# A minibinder against a four-helix bundle protein

The surface this binder covers is made of helices, with hydrophobic and aromatic side chains lying among arginines, lysines and a glutamine. It belongs to a four-helix bundle protein from the Patescibacteria group. All structures and outcomes here are computed, and none has been confirmed by experiment.

Target sequence: MTIPSQVTSYKKLQLYQKARLLVLKTYQITSLYPKSELYSLVPQMRRSAMSVLANIVEGYSKESAPEYARFLTISIGSITELEVYLDISLDLGYLSKDKLDKMNTIIIEVKRLLYGSRKRAREKISIK

Starting binder, 63 residues: MEKRKPTLEEFKEIYGDALVEAAERGKNPEEVRAITLKWIDLNGLKITPEEFEKSVYKWAELI

Folding the sequences together gives this model.
């Protein structure tokens, strides 16, 4: 049986590592939100963060530049959605400015890696 | 046979891994609790619902 090097190889990607951190941090901050949001804002934020990571992994596993680019586009949509929820969180007083700034630092890096990885995948489609 | 509750470090590792696994598999966020409880049991540990919620809160405070 071949050791699943493809499964472990995505874990070496900086994009994966930073998106993983984003998921963990989103759960941490939303665990401190008011109980009134337990069935509304909290699950939406968590779903958005999880979707970022899920689509990176699924896209990478297809071993196809067109598929990878397509799934990375889905991740970009999900992280954009999460940004909106974080801004709303600040406006509603659920999240301090300091914690928002920490989350935005992570998000900026994940977004740069998402767009960069998608650009590289798209360049492979053009060559082939 | 008596099973002990996980230490905070054990809980943090199991919960974090369950979060990441759920995300990688496209699971709903609501499933993370169930996955975590299953893995706690598979590791020969036991946790009450109250202990679980307290551990999540302690983990969340590390941010």
């Amino acid at each position: 049986m071949t050791i699943p090097s493809q499964v472990t190889s995505y874990k070496k990607l900086q994009l994966y590592q930073k998106a993983r951190l984003l998921v963990l941090k989103t759960y941490q901050i939303t665990s401190l939100y008011p109980k009134s949001e337990l069935y509304s804002l909290v699950p939406q934020m968590r779903r958005s963060a999880m979707s970022v990571l899920a689509n990176i992994v699924e896209g990478y596993s297809k071993e196809s530049a067109p598929e990878y680019a397509r799934f990375l586009t889905i991740s970009i949509g999900s992280i954009t959605e999460l940004e909106v929820y974080l801004d709303i969180s600040l406006d509603l007083g659920y999240l301090s400015k300091d914690k928002l700034d920490k989350m935005n630092t992570i998000i900026i890096e994940v977004k740069r890696l998402l767009y960069g990885s998608r650009k590289r995948a798209r360049e492979k489609i053009s060559i082939k | 046979m008596e099973k002990r509750k996980p230490t905070l470090e054990e809980f943090k590792e199991i919960y974090g891994d369950a979060l990441v696994e759920a995300a990688e598999r496209g699971k709903n966020p609501e499933e993370v609790r169930a996955i975590t409880l299953k893995w706690i049991d598979l590791n020969g540990l036991k946790i009450t619902p109250e202990e679980f919620e307290k551990s999540v809160y302690k983990w969340a405070e590390l941010i």

On the binder's first helix, D17 forms a salt bridge with target R20, and E24 hydrogen-bonds to target Y10 and Y16. Between them, binder L19, V20 and A23 lie against target R20, L24, Y27, M50 and L53. Binder N28, in the following loop, hydrogen-bonds to target R47. The second helix brings binder P29 and V32 to target Y27, while the third helix and the chain's end cover the area around target Q28 and L32.

## Trial 1: E24Y and K27L

With E24Y and K27L in the binder, computed binding goes down sharply. Binder E24 starts out hydrogen-bonded to target Y10 and Y16, while K27, in the loop, only grazes target M50. The variant cannot be placed reliably, so its contacts are unknown, though the glutamate seems to have more to lose.

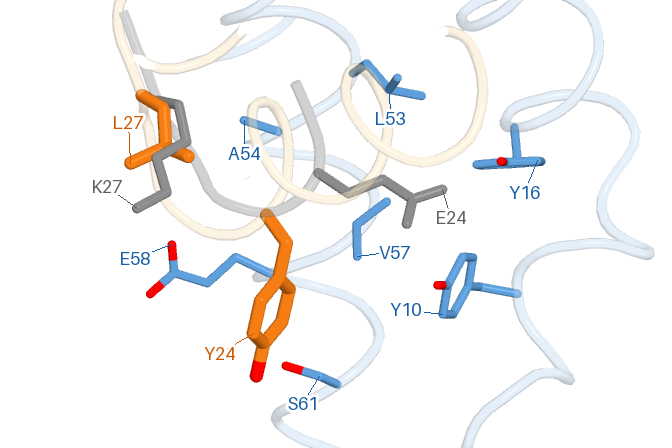
E24Y and K27L near target Y10, Y16 and V57, with old side chains in gray, new ones in orange and target residues in blue. Throughout, dashed lines are the polar contacts of just the one model drawn; only those that persist from model to model count as bonds in the text.

## Trial 2: A23M and P29V

A23M with P29V also brings a large fall in computed binding. Binder A23 rests on target M50 and L53, and binder P29 lies against target R46, R47 and M50, with a backbone hydrogen bond to target Y27. No dependable complex emerges afterward. Methionine may crowd the alanine's space, or valine may fit less well than the proline ring.

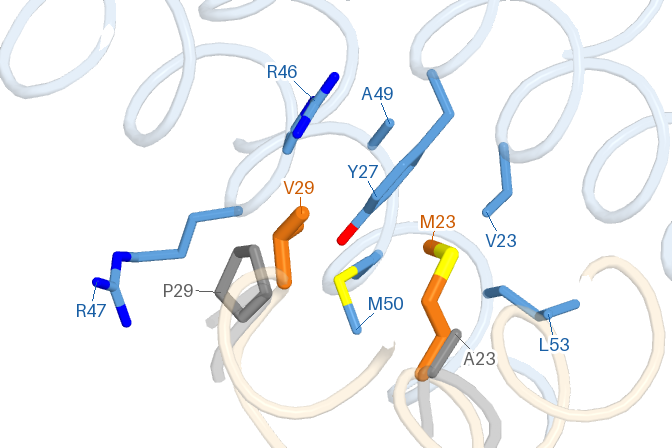
A23M and P29V laid onto the earlier design's pose, near target Y27, R46, R47, M50 and L53.

## Trial 3: E24T

Computed binding goes down with E24T alone. The new arrangement is uncertain, but threonine is shorter than glutamate and uncharged, so it probably cannot sustain the hydrogen bonds to target Y10 and Y16.

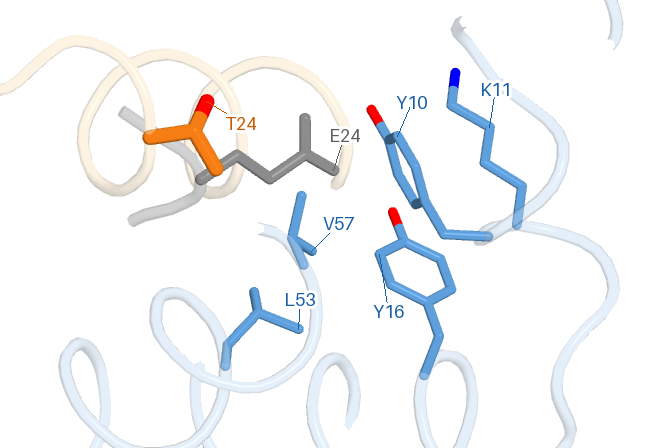
E24T beside target Y10, K11 and Y16.

## Trial 4: P29E and A60W

Pairing P29E with A60W sends computed binding far down. The binder gives up the proline against target R46, R47 and M50, along with a small third-helix side chain against target Q28 and L32. Tryptophan may be too bulky there, but the variant has no trustworthy pose and either substitution could be responsible.

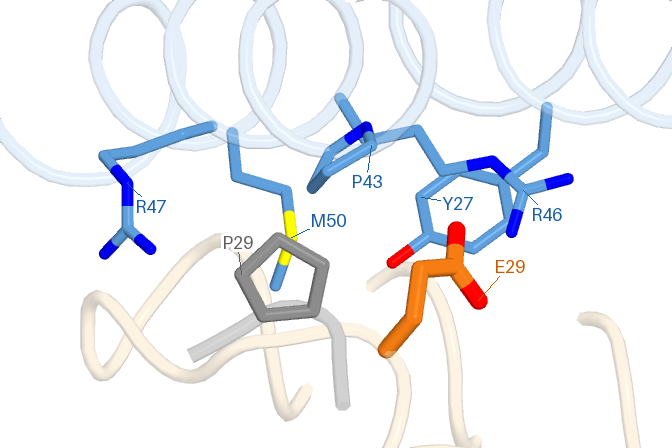
P29E laid onto the earlier design's pose, near target Y27, R46, R47 and M50.

## Trial 5: G16Y and L62N

After G16Y and L62N, computed binding drops steeply. The old contacts do little to explain this: binder G16 only brushes target L24, and binder L62 hardly reaches target Q28. The new ones are unresolved. One possibility is that tyrosine needs room that the glycine position cannot offer.

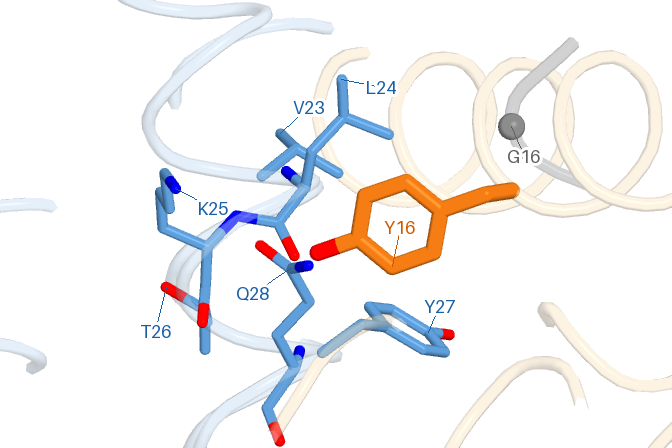
G16Y superimposed on the earlier design's pose, beside target L24, Y27 and Q28.

## Trial 6: I63V

I63V lowers computed binding. The binder's terminal isoleucine lies against target K25, Q28, I29 and K99. Valine is one carbon smaller and presumably covers less of this patch, although the prediction is too uncertain to show it.

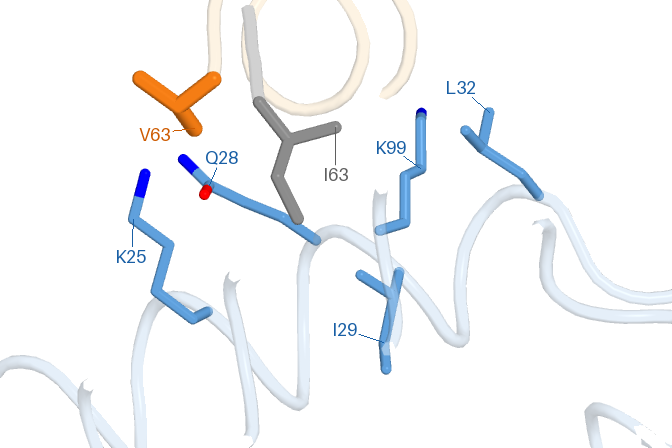
I63V near target K25, Q28, I29 and K99.

## Trial 7: Y15K and G16Q

Together, Y15K and G16Q take computed binding down. These first-helix positions have only glancing contact with target Y27 and L24, respectively, and the variant finds no clear placement, so the cause remains open. The starting binder is still the best design so far.

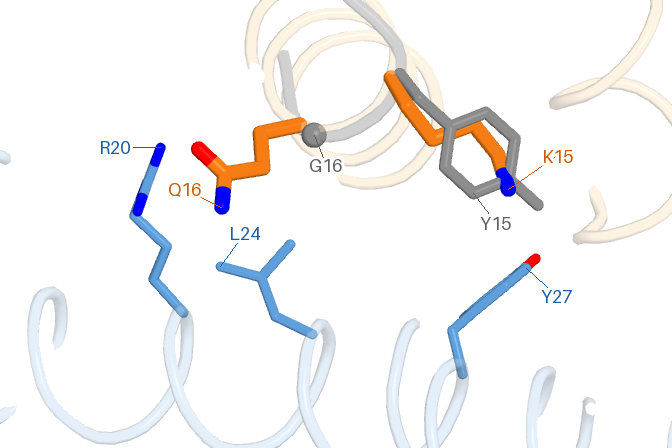
Y15K and G16Q laid onto the earlier design's pose, near target R20, L24 and Y27.

## Trial 8: V20I

With V20I, computed binding goes up sharply. Valine at this first-helix position meets only target R20, whereas isoleucine keeps that contact and also reaches target V23, L24 and L53. The extra carbon appears to fill a hydrophobic gap, shielding more nonpolar surface from water while retaining valine's branched shape. V20I is carried forward in the best design so far.

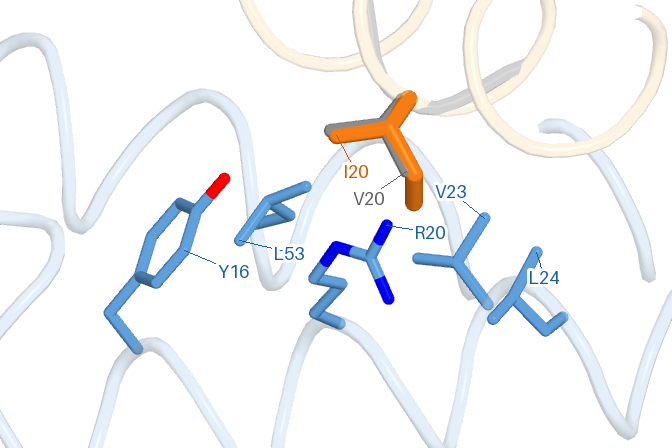
V20I among target R20, V23, L24 and L53.

## Trial 9: I20V and E24D

I20V and E24D put computed binding far below that of the best design so far. The new contacts cannot be read, but restoring valine undoes the substitution that reached target V23, L24 and L53, which could explain the loss by itself. Aspartate keeps glutamate's charge on a shorter chain and may also fall short of target Y10 and Y16.

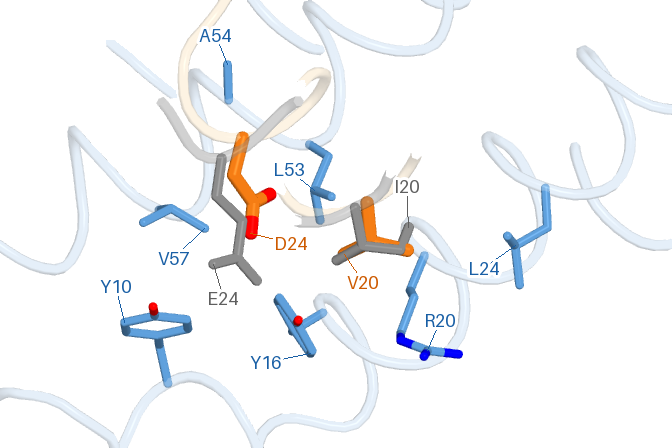
I20V and E24D overlaid on the earlier design's pose, near target Y10, Y16, R20, L24 and L53.

## Trial 10: Y15I and I20M

Computed binding falls a long way with Y15I and I20M. Binder Y15 only skims target Y27, while binder I20 nestles among target R20, V23, L24 and L53. The variant yields no reliable structure. Unbranched methionine may suit that hollow poorly despite being hydrophobic, though a cost from losing the tyrosine cannot be excluded.

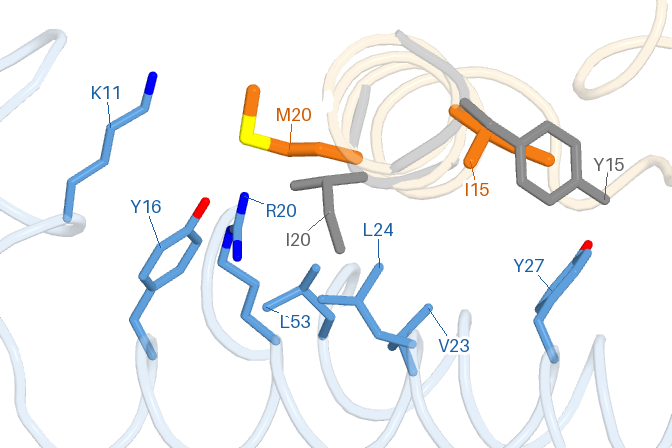
Y15I and I20M laid onto the earlier design's pose, near target R20, V23, L24, Y27 and L53.

## Trial 11: A23S and Y57F

The combination of A23S and Y57F lowers computed binding greatly. Beforehand, binder A23 touches target M50 and binder Y57 touches target L32; afterward, the binder's position is uncertain. One substitution adds a hydroxyl and the other removes one. A polar group against methionine could be costly, but this trial cannot separate the two effects.

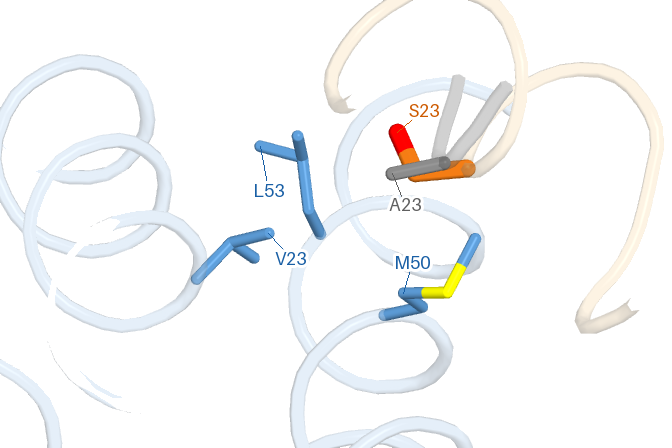
A23S superimposed on the earlier design's pose, beside target V23, M50 and L53.

## Trial 12: K54E and I63F

K54E and I63F raise computed binding by a large margin. Binder position 54, on the third helix, has no lasting target contact with either side chain. In the best design so far, binder I63 meets target K25 and Q28, and phenylalanine extends this to target I29, K99, K102 and M103.

A broad aromatic ring can lie against both hydrophobic residues and the carbon stems of lysines. This makes I63F the likelier contributor, in keeping with the loss on shrinking to valine, although it is not tested alone. Both substitutions are carried forward.

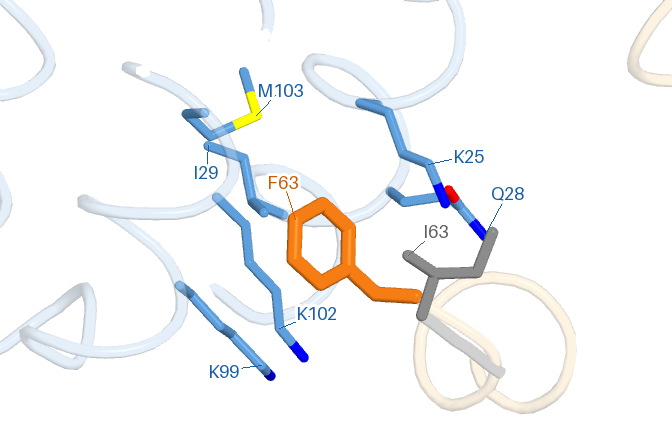
I63F among target K25, Q28, I29, K99, K102 and M103.

## Trial 13: L19V and P29I

With L19V and P29I, computed binding goes down steeply. Binder position 19 keeps target L24 and Y27 but loses V23 and M50. Binder I29 rests on target Y27 and R46, without proline's contacts to target R47 and M50 or its backbone hydrogen bond to Y27. The compact proline ring may be what seats the second helix closely.

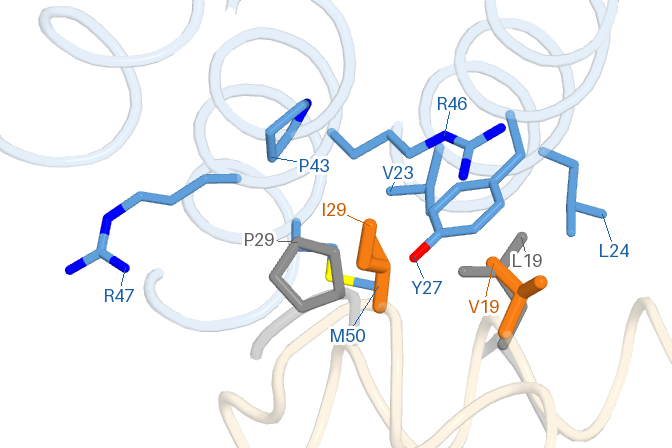
L19V and P29I near target V23, L24, Y27, R46, R47 and M50.

## Trial 14: L19I and N28E

Computed binding goes up with L19I and N28E. Binder N28, by now only brushing target R47 and M50, gives way to a glutamate that forms a salt bridge with R47. The bridge from binder D17 to target R20 also reappears. Binder I19 keeps target L24 and Y27 but loses V23 and M50, as valine did, so charge pairing is the more plausible source of the gain. Both substitutions join the best design so far.

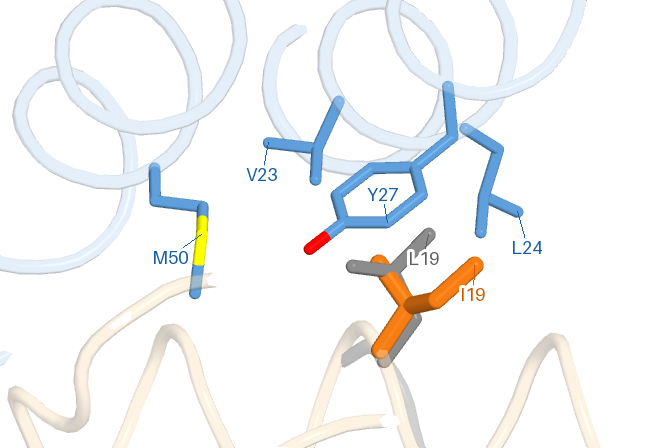
L19I beside target V23, L24, Y27 and M50.

## Trial 15: E28I and A60G

A large drop in computed binding follows E28I and A60G. No convincing complex is predicted, but isoleucine cannot form the salt bridge to target R47, and glycine lacks the methyl group that alanine presents to target Q28 and L32. Glycine also tends to loosen helices, so both substitutions could contribute.

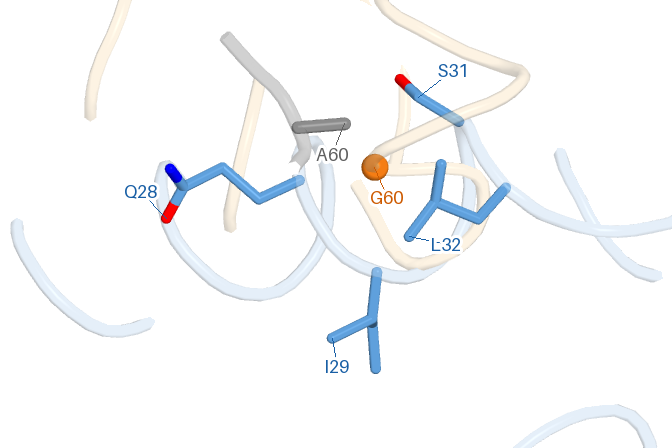
A60G laid onto the earlier design's pose, near target Q28, I29, S31 and L32.

## Trial 16: E61Y

E61Y leaves computed binding about level. On the binder's third helix, glutamate scarcely reaches target L32, whereas tyrosine settles against it. The contact may add little because binder Y57 and A60 already cover that leucine. The substitution is not kept.

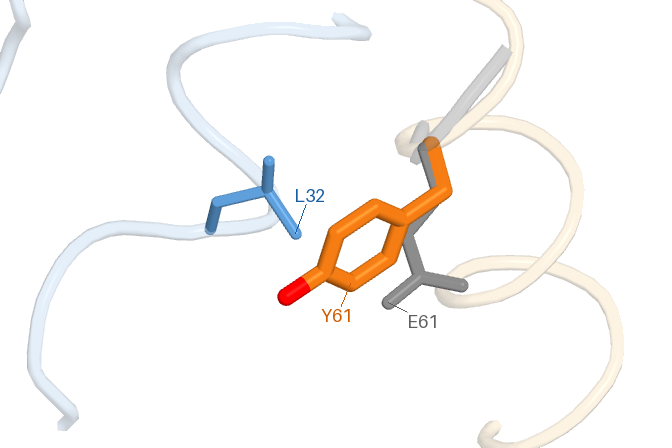
E61Y beside target L32.

## Trial 17: K27L

Computed binding is essentially unchanged by K27L. Lysine and leucine alike only graze target M50 from the binder's loop, and lysine is retained. This suggests that E24Y drove the loss in trial 1, although the surrounding design differs.

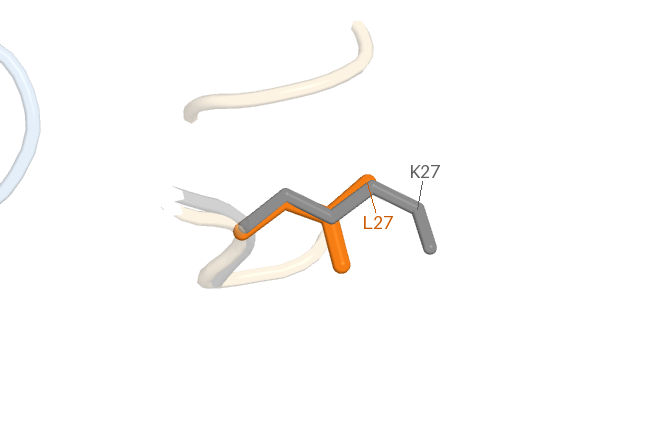
K27L on the binder, with no target residue close enough to be drawn.

## The resulting design

The best design overall comes from trial 14 and carries L19I, V20I, N28E, K54E and I63F. Its computed binding is far above that of the start, and its interface is predicted with confidence.

Final sequence: MEKRKPTLEEFKEIYGDAIIEAAERGKEPEEVRAITLKWIDLNGLKITPEEFEESVYKWAELF

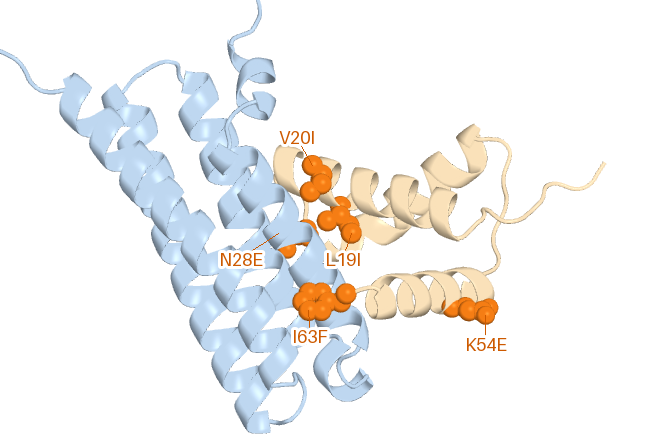
The whole final complex, with the target in pale blue, the binder in pale orange and side chains that differ from the start as orange spheres.

## What this target wants from a binder

The predictions favor well-fitted hydrophobic side chains at two sites. Isoleucine at binder position 20 reaches target V23, L24 and L53, and is the only gain traced to a single substitution. Phenylalanine at binder position 63 appears to suit the patch around target I29, K99 and M103. Valine does worse than isoleucine at both.

They also favor acidic residues facing the target's arginines and tyrosine hydroxyls: binder D17 pairs with target R20, binder E28 and E30 with target R47, and binder E24 with target Y10 and Y16. Among these, binder I19, P29, V32 and W59 supply nonpolar surface around target Y27.

The predictions argue against replacing binder E24 or P29, or altering the small residues G16, A23 and A60, though most of that evidence comes from paired substitutions. Extra hydrophobic surface at the margins, at binder positions 27 and 61, brings no predicted benefit.